# A nanobody against a DUF2188 domain-containing protein

The starting design was a 126-residue nanobody that sat across several strands and loops of its target, a DUF2188 domain-containing protein from unclassified Bacteroidota. All structures here were predicted, and every change in binding was computed from those models, not measured.

Target sequence: MSMRKFYTKKRGKSLASLAQQVEVAKFHVISGDSNWRVVSEGNVKAIKAFSTMEQAVTFAKVIAEKRTGEVVVHEDSGQIKDRITFTVAH

Starting nanobody: QVQLVESGGGLVQAGGSLRLSCAVSGRNLSRLVAGWFRQAPGKEREFVAGISSNGGDTYVADSAKGRFTISRDNAKNSVYLQMDSLKPEDTALYYCAAAAFFYGFYKLSGKFEPYWGQGTQVTVSS

The two are predicted to dock like this:
Amino acid sequence: MSMRKFYTKKRGKSLASLAQQVEVAKFHVISGDSNWRVVSEGNVKAIKAFSTMEQAVTFAKVIAEKRTGEVVVHEDSGQIKDRITFTVAH
Amino acid sequence: QVQLVESGGGLVQAGGSLRLSCAVSGRNLSRLVAGWFRQAPGKEREFVAGISSNGGDTYVADSAKGRFTISRDNAKNSVYLQMDSLKPEDTALYYCAAAAFFYGFYKLSGKFEPYWGQGTQVTVSS
């Protein structure tokens, strides 16, 4: 049975339907004035600030893993540097 | 296309009240932070108030704290700003905005850039 379509990236209506039903928590790592911050999508405040991008990414991975979510890492320019997705595994 | 349309601005006496509305079409607000910014002539656009996607958290700028209240109605895909005890310094063009988040948004590009309305004028006379 192709139930793996529920958990694989993308195409076909069953994957799109499942993705729409399972809202992925997204955490963004963005540069601040002299620090790096983790921001949860849909929130108006940063969760926590760190001295380095690496520290912020490490923290974001921990919370995203617990939530089966995603980390989006932004360069200082705003462009996406990396995207780390935690999915349900069997 | 995503459109944000503000309404409810106008001329009001100092100490008076106004309620701004922002109707959003083309995108569901339920996953977005929504908020209000304002810009007075010759000044930078500044944050006024924001509300989390589920409405559980709100933030109001210090200059408006205790006087302005933000709310949202996701069933109507709308955001509101109740402005009480208005002062002449509140005179500005008020913009509705929606985004994935507001902190640091000015450094973002692509799908994470905020959506903006065209603004509604609030004028407070002394």

Residues are numbered sequentially along each chain, not by an antibody scheme. The nanobody's CDR3 laid Phe101, Tyr103 and Phe112 on a strand surface that included target His28, Ile30, Val39 and Val72. Binder Val33, Ser53 and Ala100 met the target loop around Gly42, while binder Arg31 and Lys107 formed salt bridges. Each trial made substitutions in the template, the best design up to that point, and was compared with it.

## CDR1 and the aromatic residues of CDR3

The first trial, R31Y in CDR1, was predicted to bind more weakly. Binder Arg31 had lain against target Glu23 and formed a salt bridge with it. Tyrosine cannot supply that positive charge, which may have mattered in this template. The variant could not be placed reliably on the target, so its own contacts are unknown.

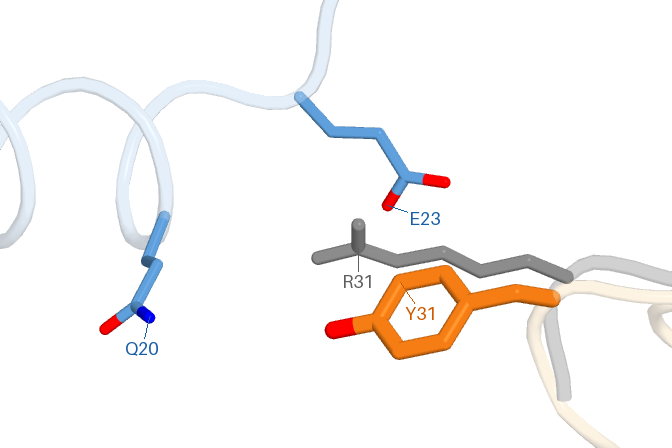
R31Y laid onto the template's pose near target Gln20 and Glu23, with the old side chain gray, the new one orange and target residues blue. Dashes in these pictures mark polar contacts in a single prediction; the text counts only contacts that most of the models share.

Y103G in CDR3 also ranked worse. Binder Tyr103 had covered target Ile30, Val39 and Ala46, and both packed against and hydrogen-bonded to Arg37. Tyrosine suits such a mixed patch because it joins a nonpolar ring to a polar tip. Glycine offers neither, and no dependable binding mode emerged.

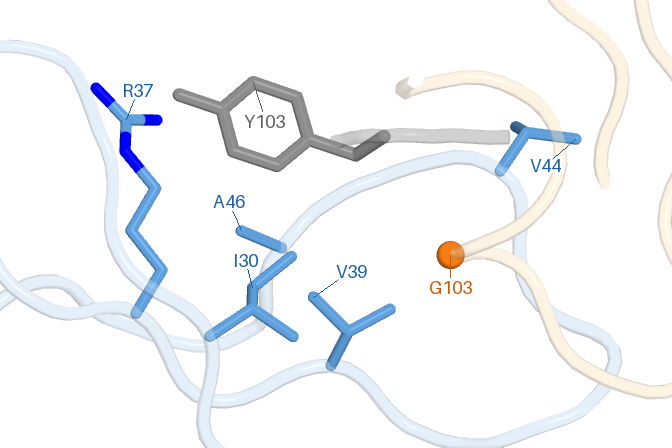
Y103G superimposed on the template's pose, with target Ile30, Arg37, Val39 and Ala46.

The next trial, F101W, underperformed in silico. The phenylalanine had rested on target His28, Ile30 and Val39, whereas the tryptophan variant had no well-defined position. A plausible inference is that this largely nonpolar site accommodates a single ring better than the bulkier indole.

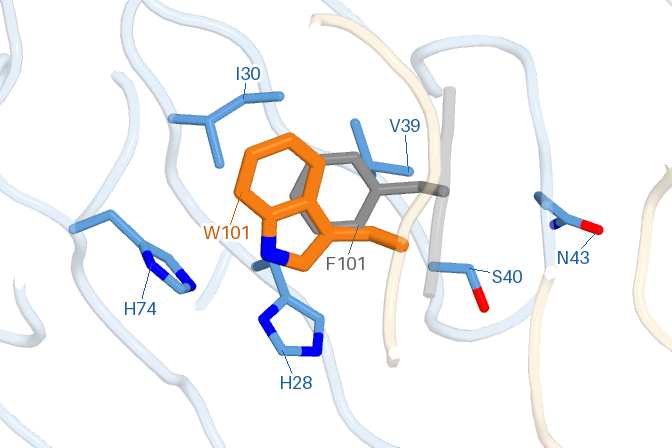
F101W among target His28, Ile30, Val39 and His74.

Together, V33S in CDR1 and F101M were predicted to be deleterious. Binder Val33 had touched target Gly42, Asn43 and Val44. Serine made this position smaller and polar, while methionine replaced the rigid ring at 101 with a flexible chain. The modelled complex was uncertain, and the loss cannot be assigned to either substitution.

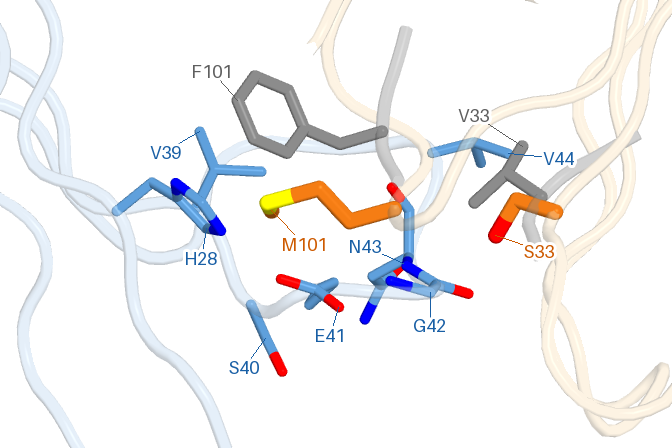
V33S and F101M laid onto the template's pose beside target His28, Val39 and Gly42 to Val44.

## The charged rim and the Gly42 loop

R31T combined with K107R ranked below the template. Binder Lys107, in CDR3, had formed a hydrogen bond to target Ser31 and a salt bridge with Asp76. Arginine kept that charge in a different shape, while threonine removed the charge facing target Glu23. With no trustworthy pose, their effects could not be separated.

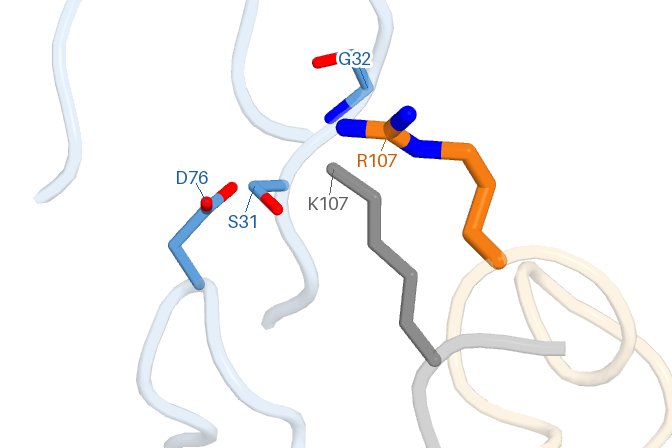
K107R overlaid on the template's pose near target Ser31 and Asp76.

K107Y alone was likewise predicted to bind more weakly, and its placement was unresolved. A neutral ring cannot form a salt bridge with target Asp76. Since the trial containing arginine had also fallen short, lysine's slender shape may have counted as well as its charge.

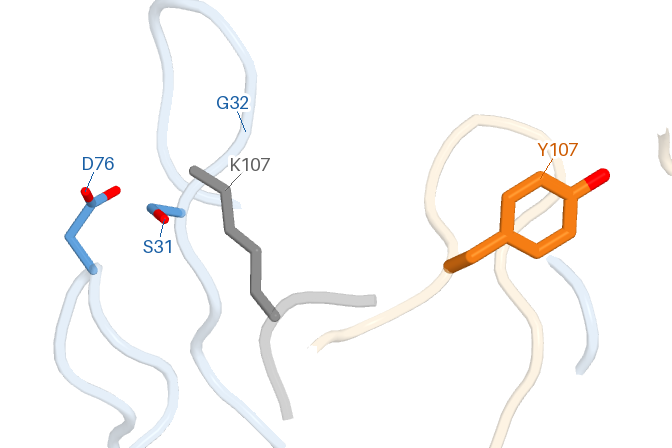
K107Y set onto the template's pose, with target Ser31, Gly32 and Asp76.

The following trial, V33A, was predicted to bind more tightly. Where valine had touched target Gly42, Asn43 and Val44, alanine touched only Gly42. In CDR2, however, binder Ser52 and Asp57 now packed against target Asn43, and Asp57 hydrogen-bonded to it, although binder Lys107 lost its bond to target Ser31. The smaller side chain probably let the target loop settle against CDR2. V33A was carried forward in the new template.

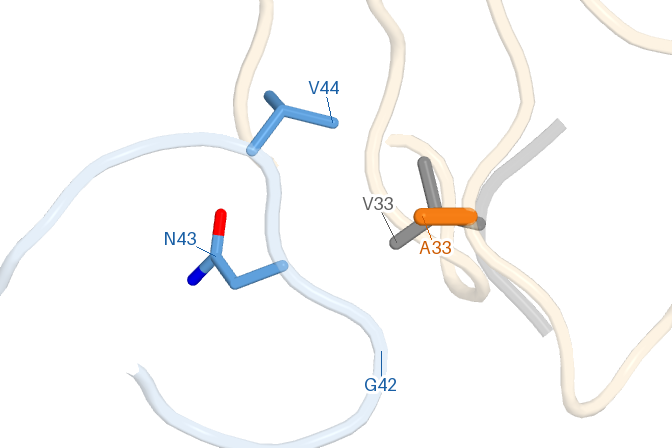
V33A facing target Gly42, Asn43 and Val44.

## Along CDR3

G104E was predicted to be deleterious. Binder Gly104 had made no persistent contact with the target, and the glutamate variant yielded no reliable complex, so the contacts do not explain the result. A long acidic side chain may have been awkward to accommodate at this point in the loop.

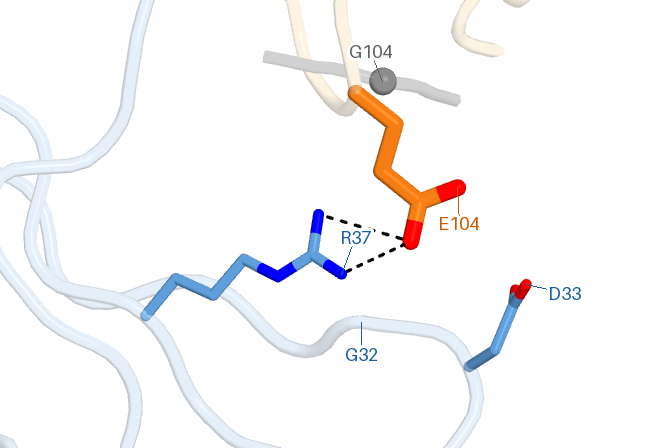
G104E near target Gly32, Asp33 and Arg37.

F112Y ranked worse as well. Binder Phe112 had packed against target His28, His74 and Ile80, and adding a hydroxyl left the binding mode uncertain. Burying a hydroxyl without a hydrogen-bond partner is costly, which could explain why so small a change was poorly tolerated.

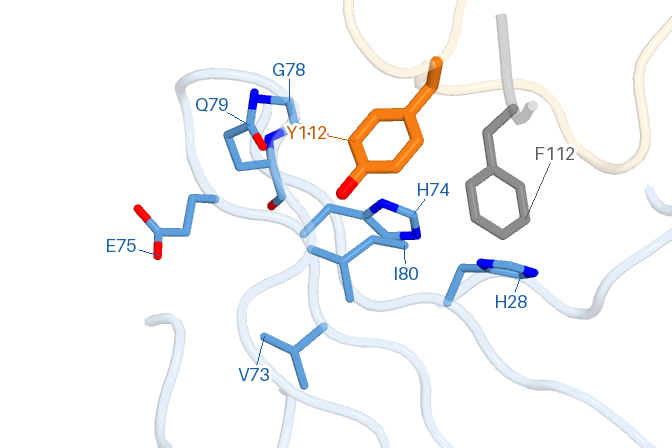
F112Y placed on the template's pose among target His28, His74 and Ile80.

With K111Y, the design underperformed in silico. Binder Lys111 had lain close to target Arg83, a pairing of like charges that might have seemed worth removing. Yet the tyrosine variant found no convincing position on the target. The contacts leave this unexplained, and an apparent repulsion was evidently a poor guide to the outcome.

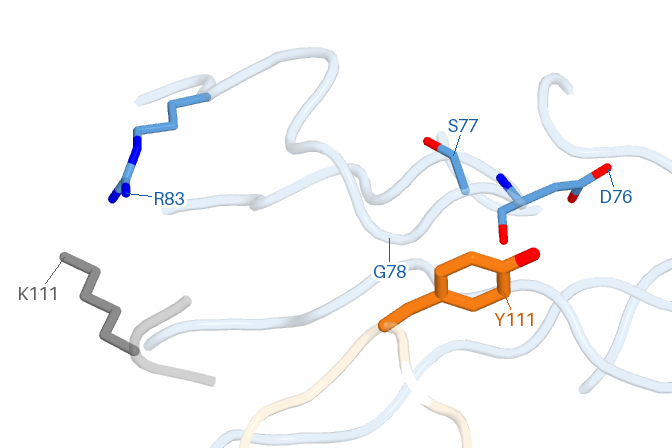
K111Y laid onto the template's pose, with target Asp76, Ser77, Gly78 and Arg83.

F112L was predicted to be neutral. Leucine only grazed target His28, His74 and Ile80, on which phenylalanine had packed. Binder Leu108 lost contact with target His74, and binder Ser109 lost its backbone hydrogen bond to target Gly78. Perhaps in compensation, binder Tyr103 gained packing on target Ile30, and binder Lys111 moved away from target Arg83. Taken with F112Y, this suggests that nonpolar character mattered more at 112 than aromaticity. The template kept Phe112.

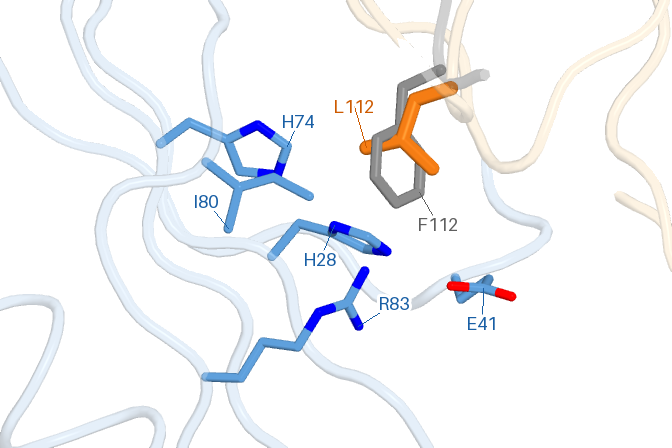
F112L beside target His28, His74 and Ile80.

The pair F105H and S109K outperformed the template in silico. Neither residue at 105 made a lasting target contact. Binder Ser109 had hydrogen-bonded to the backbone of target Gly78, whereas lysine bonded to the backbone of Ser77 and lay along Ser77 and Gly78. Its long chain and terminal amine are well suited to reaching exposed carbonyls on a loop.

Elsewhere, binder Tyr103 recovered its packing on target Ile30 and its hydrogen bond to Arg37, and binder Arg31 bonded to the backbone of target Gln20. Binder Thr58, Phe102 and Leu108 lost contacts with target Lys45, Val44 and His74, respectively. Neither substitution was tested alone, so the gain belongs to the pair, and both entered the template.

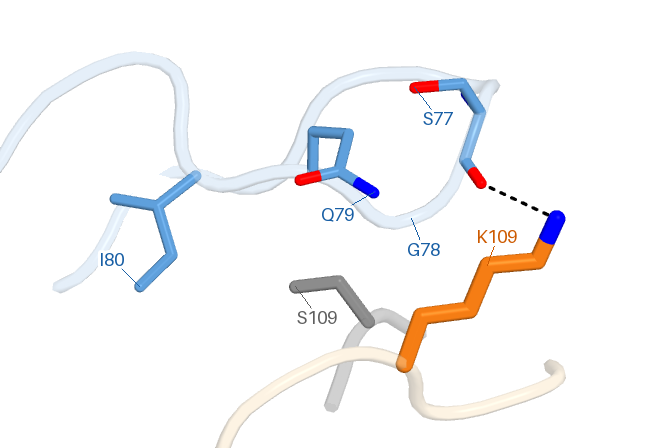
S109K alongside target Ser77, Gly78, Gln79 and Ile80.

## CDR2 and CDR3 around the target loops

D57S in CDR2 was predicted to bind much more weakly. Binder Asp57 had hydrogen-bonded to target Asn43 and packed against Asn43 and Lys45. In the variant the nanobody shifted, and the serine bonded instead to target Glu75 and Ser77, on another loop. Binder Arg31 lost its links to target Gln20 and Glu23, and binder Tyr103 its bond to target Arg37. Aspartate, a good hydrogen-bond acceptor whose charge suits a neighboring lysine, appears to have helped hold the nanobody in register.

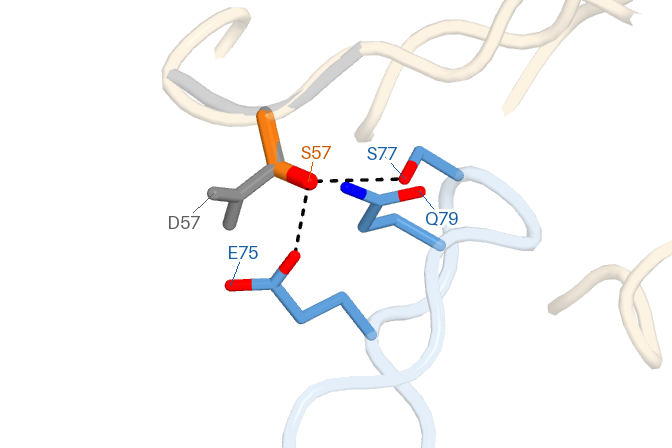
D57S near target Glu75, Ser77 and Gln79, with the old binder laid onto the new pose.

A100L in CDR3 ranked worse. Leucine preserved alanine's packing on target Glu41 and its backbone hydrogen bond with Gly42, and binder Phe102 gained contact with target Val44. However, binder Asp57 came off target Lys45, and the hydrogen bonds from binder Arg31 to target Gln20 and from binder Tyr103 to target Arg37 disappeared. The extra bulk seems to have disturbed the surrounding interface while adding little locally.

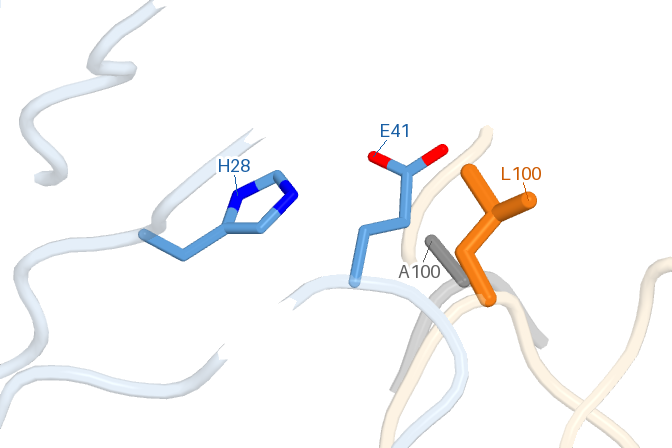
A100L next to target His28 and Glu41.

G104P was predicted to bind far more tightly. Glycine had had no stable target contact, and proline merely brushed target Val44. Binder Arg31 even lost its bond to target Gln20 and its salt bridge with Glu23, while binder Tyr103 came off target Val39. Contacts therefore do not account for the gain. Proline restricts the backbone and may have held CDR3 in a shape suited to binding, as neither glycine nor glutamate would. This variant became the template.

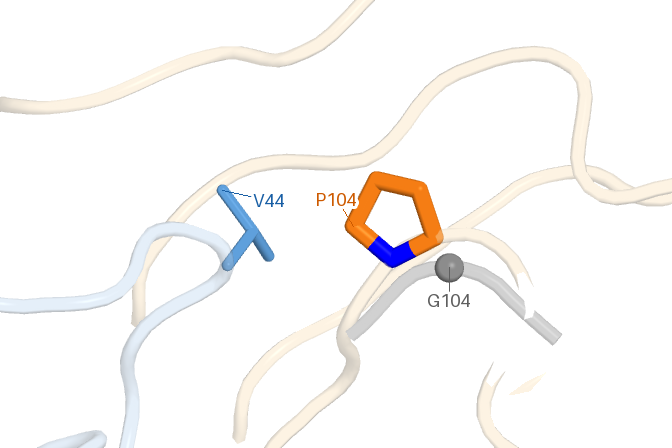
G104P near target Val44.

Combining A33L and S52Y gave a design that ranked far worse and could not be positioned with confidence. Binder Ala33 had rested on target Gly42, and binder Ser52 on target Asn43. Enlarging both probably crowded this loop, in keeping with the earlier predicted benefit of shrinking residue 33, although neither substitution can be blamed individually.

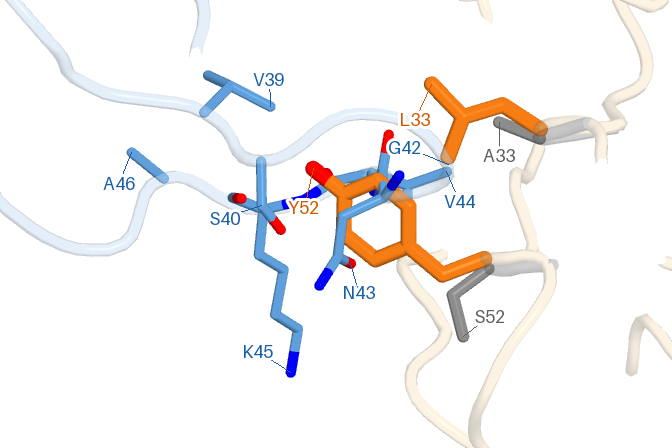
A33L and S52Y superimposed on the template's pose around target Gly42, Asn43 and Val44.

K109N with F112K was predicted to be strongly deleterious, and no credible pose was found. In this template, binder Lys109 bonded to the backbone of target Asp76 and packed on Gly78, while binder Phe112 covered target His28, Val72, His74 and Ile80. Asparagine shortened the reach at 109, and lysine brought a charge to a largely nonpolar patch. Either or both could have caused the loss.

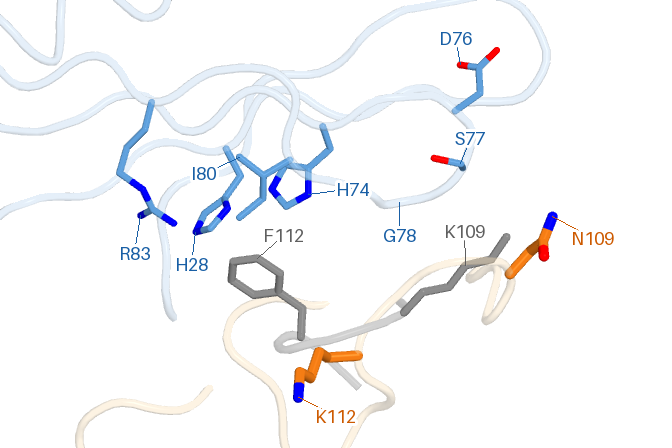
K109N and F112K with target His28, His74, Asp76, Gly78 and Ile80.

G50S in CDR2 underperformed by a wide margin in silico. Serine packed against target Val44, which glycine had scarcely reached. Binder Arg31 regained its salt bridge with target Glu23, and binder Asp57 formed one with target Lys45. But Asp57 lost its hydrogen bond and packing with target Asn43, and binder Phe101 left target His74. Even a small side chain at 50 apparently upset the fit of the loop, and the added salt bridges did not make up for it.

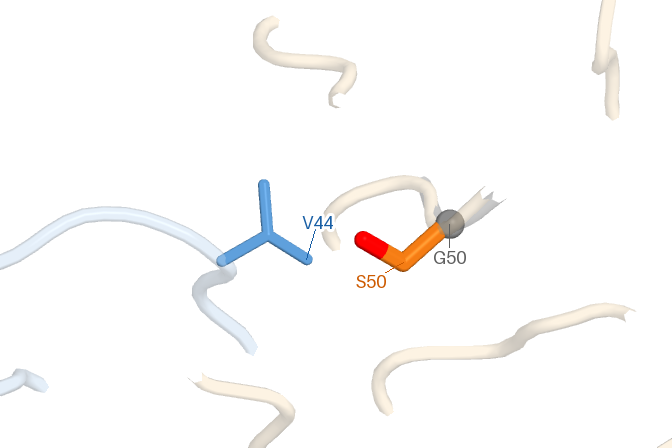
G50S beside target Val44, with the old binder laid onto the new pose.

## The assembled interface

The best design carried V33A, G104P, F105H and S109K. It ranked far better than the starting nanobody, and its interface was predicted with confidence.

Final nanobody: QVQLVESGGGLVQAGGSLRLSCAVSGRNLSRLAAGWFRQAPGKEREFVAGISSNGGDTYVADSAKGRFTISRDNAKNSVYLQMDSLKPEDTALYYCAAAAFFYPHYKLKGKFEPYWGQGTQVTVSS

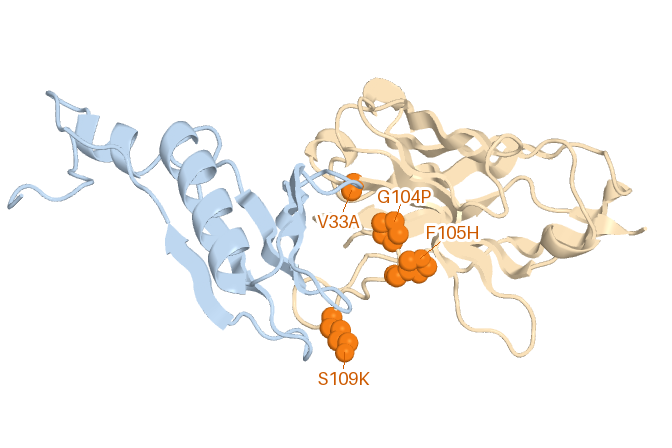
The final complex, with the target pale blue, the binder pale orange and the side chains that differ from the start shown as orange spheres.

## What this target wants from a binder

On the target's strands, the predictions favor nonpolar side chains of the right size. Binder Phe101 covered target His28, Ile30, Val39 and His74, and binder Phe112 covered target His28, Val72, His74 and Ile80, where leucine was also tolerated. Binder Tyr103 supplied both packing and a hydrogen bond to target Arg37. Extra bulk at 101, a polar group at 112 and removal of the ring at 103 were disfavored.

At the target loop from Glu41 to Lys45, the models favor small binder residues: Ala33, Gly50, Ser52 and Ala100. These appear to allow a close approach, with the backbones of binder Ser53 and Ala100 bonding to target Gly42 and that of binder Phe102 to target Asn43. Binder Asp57 is best kept within hydrogen-bonding reach of Asn43, since both variants that lost this bond ranked far worse.

Within CDR3, the predictions favor proline at 104, lysine retained at 107 and 111, and the combination of His105 with a Lys109 that reaches the backbone of the target loop around Asp76. They argue against crowding the Gly42 loop or giving up its fit for additional salt bridges.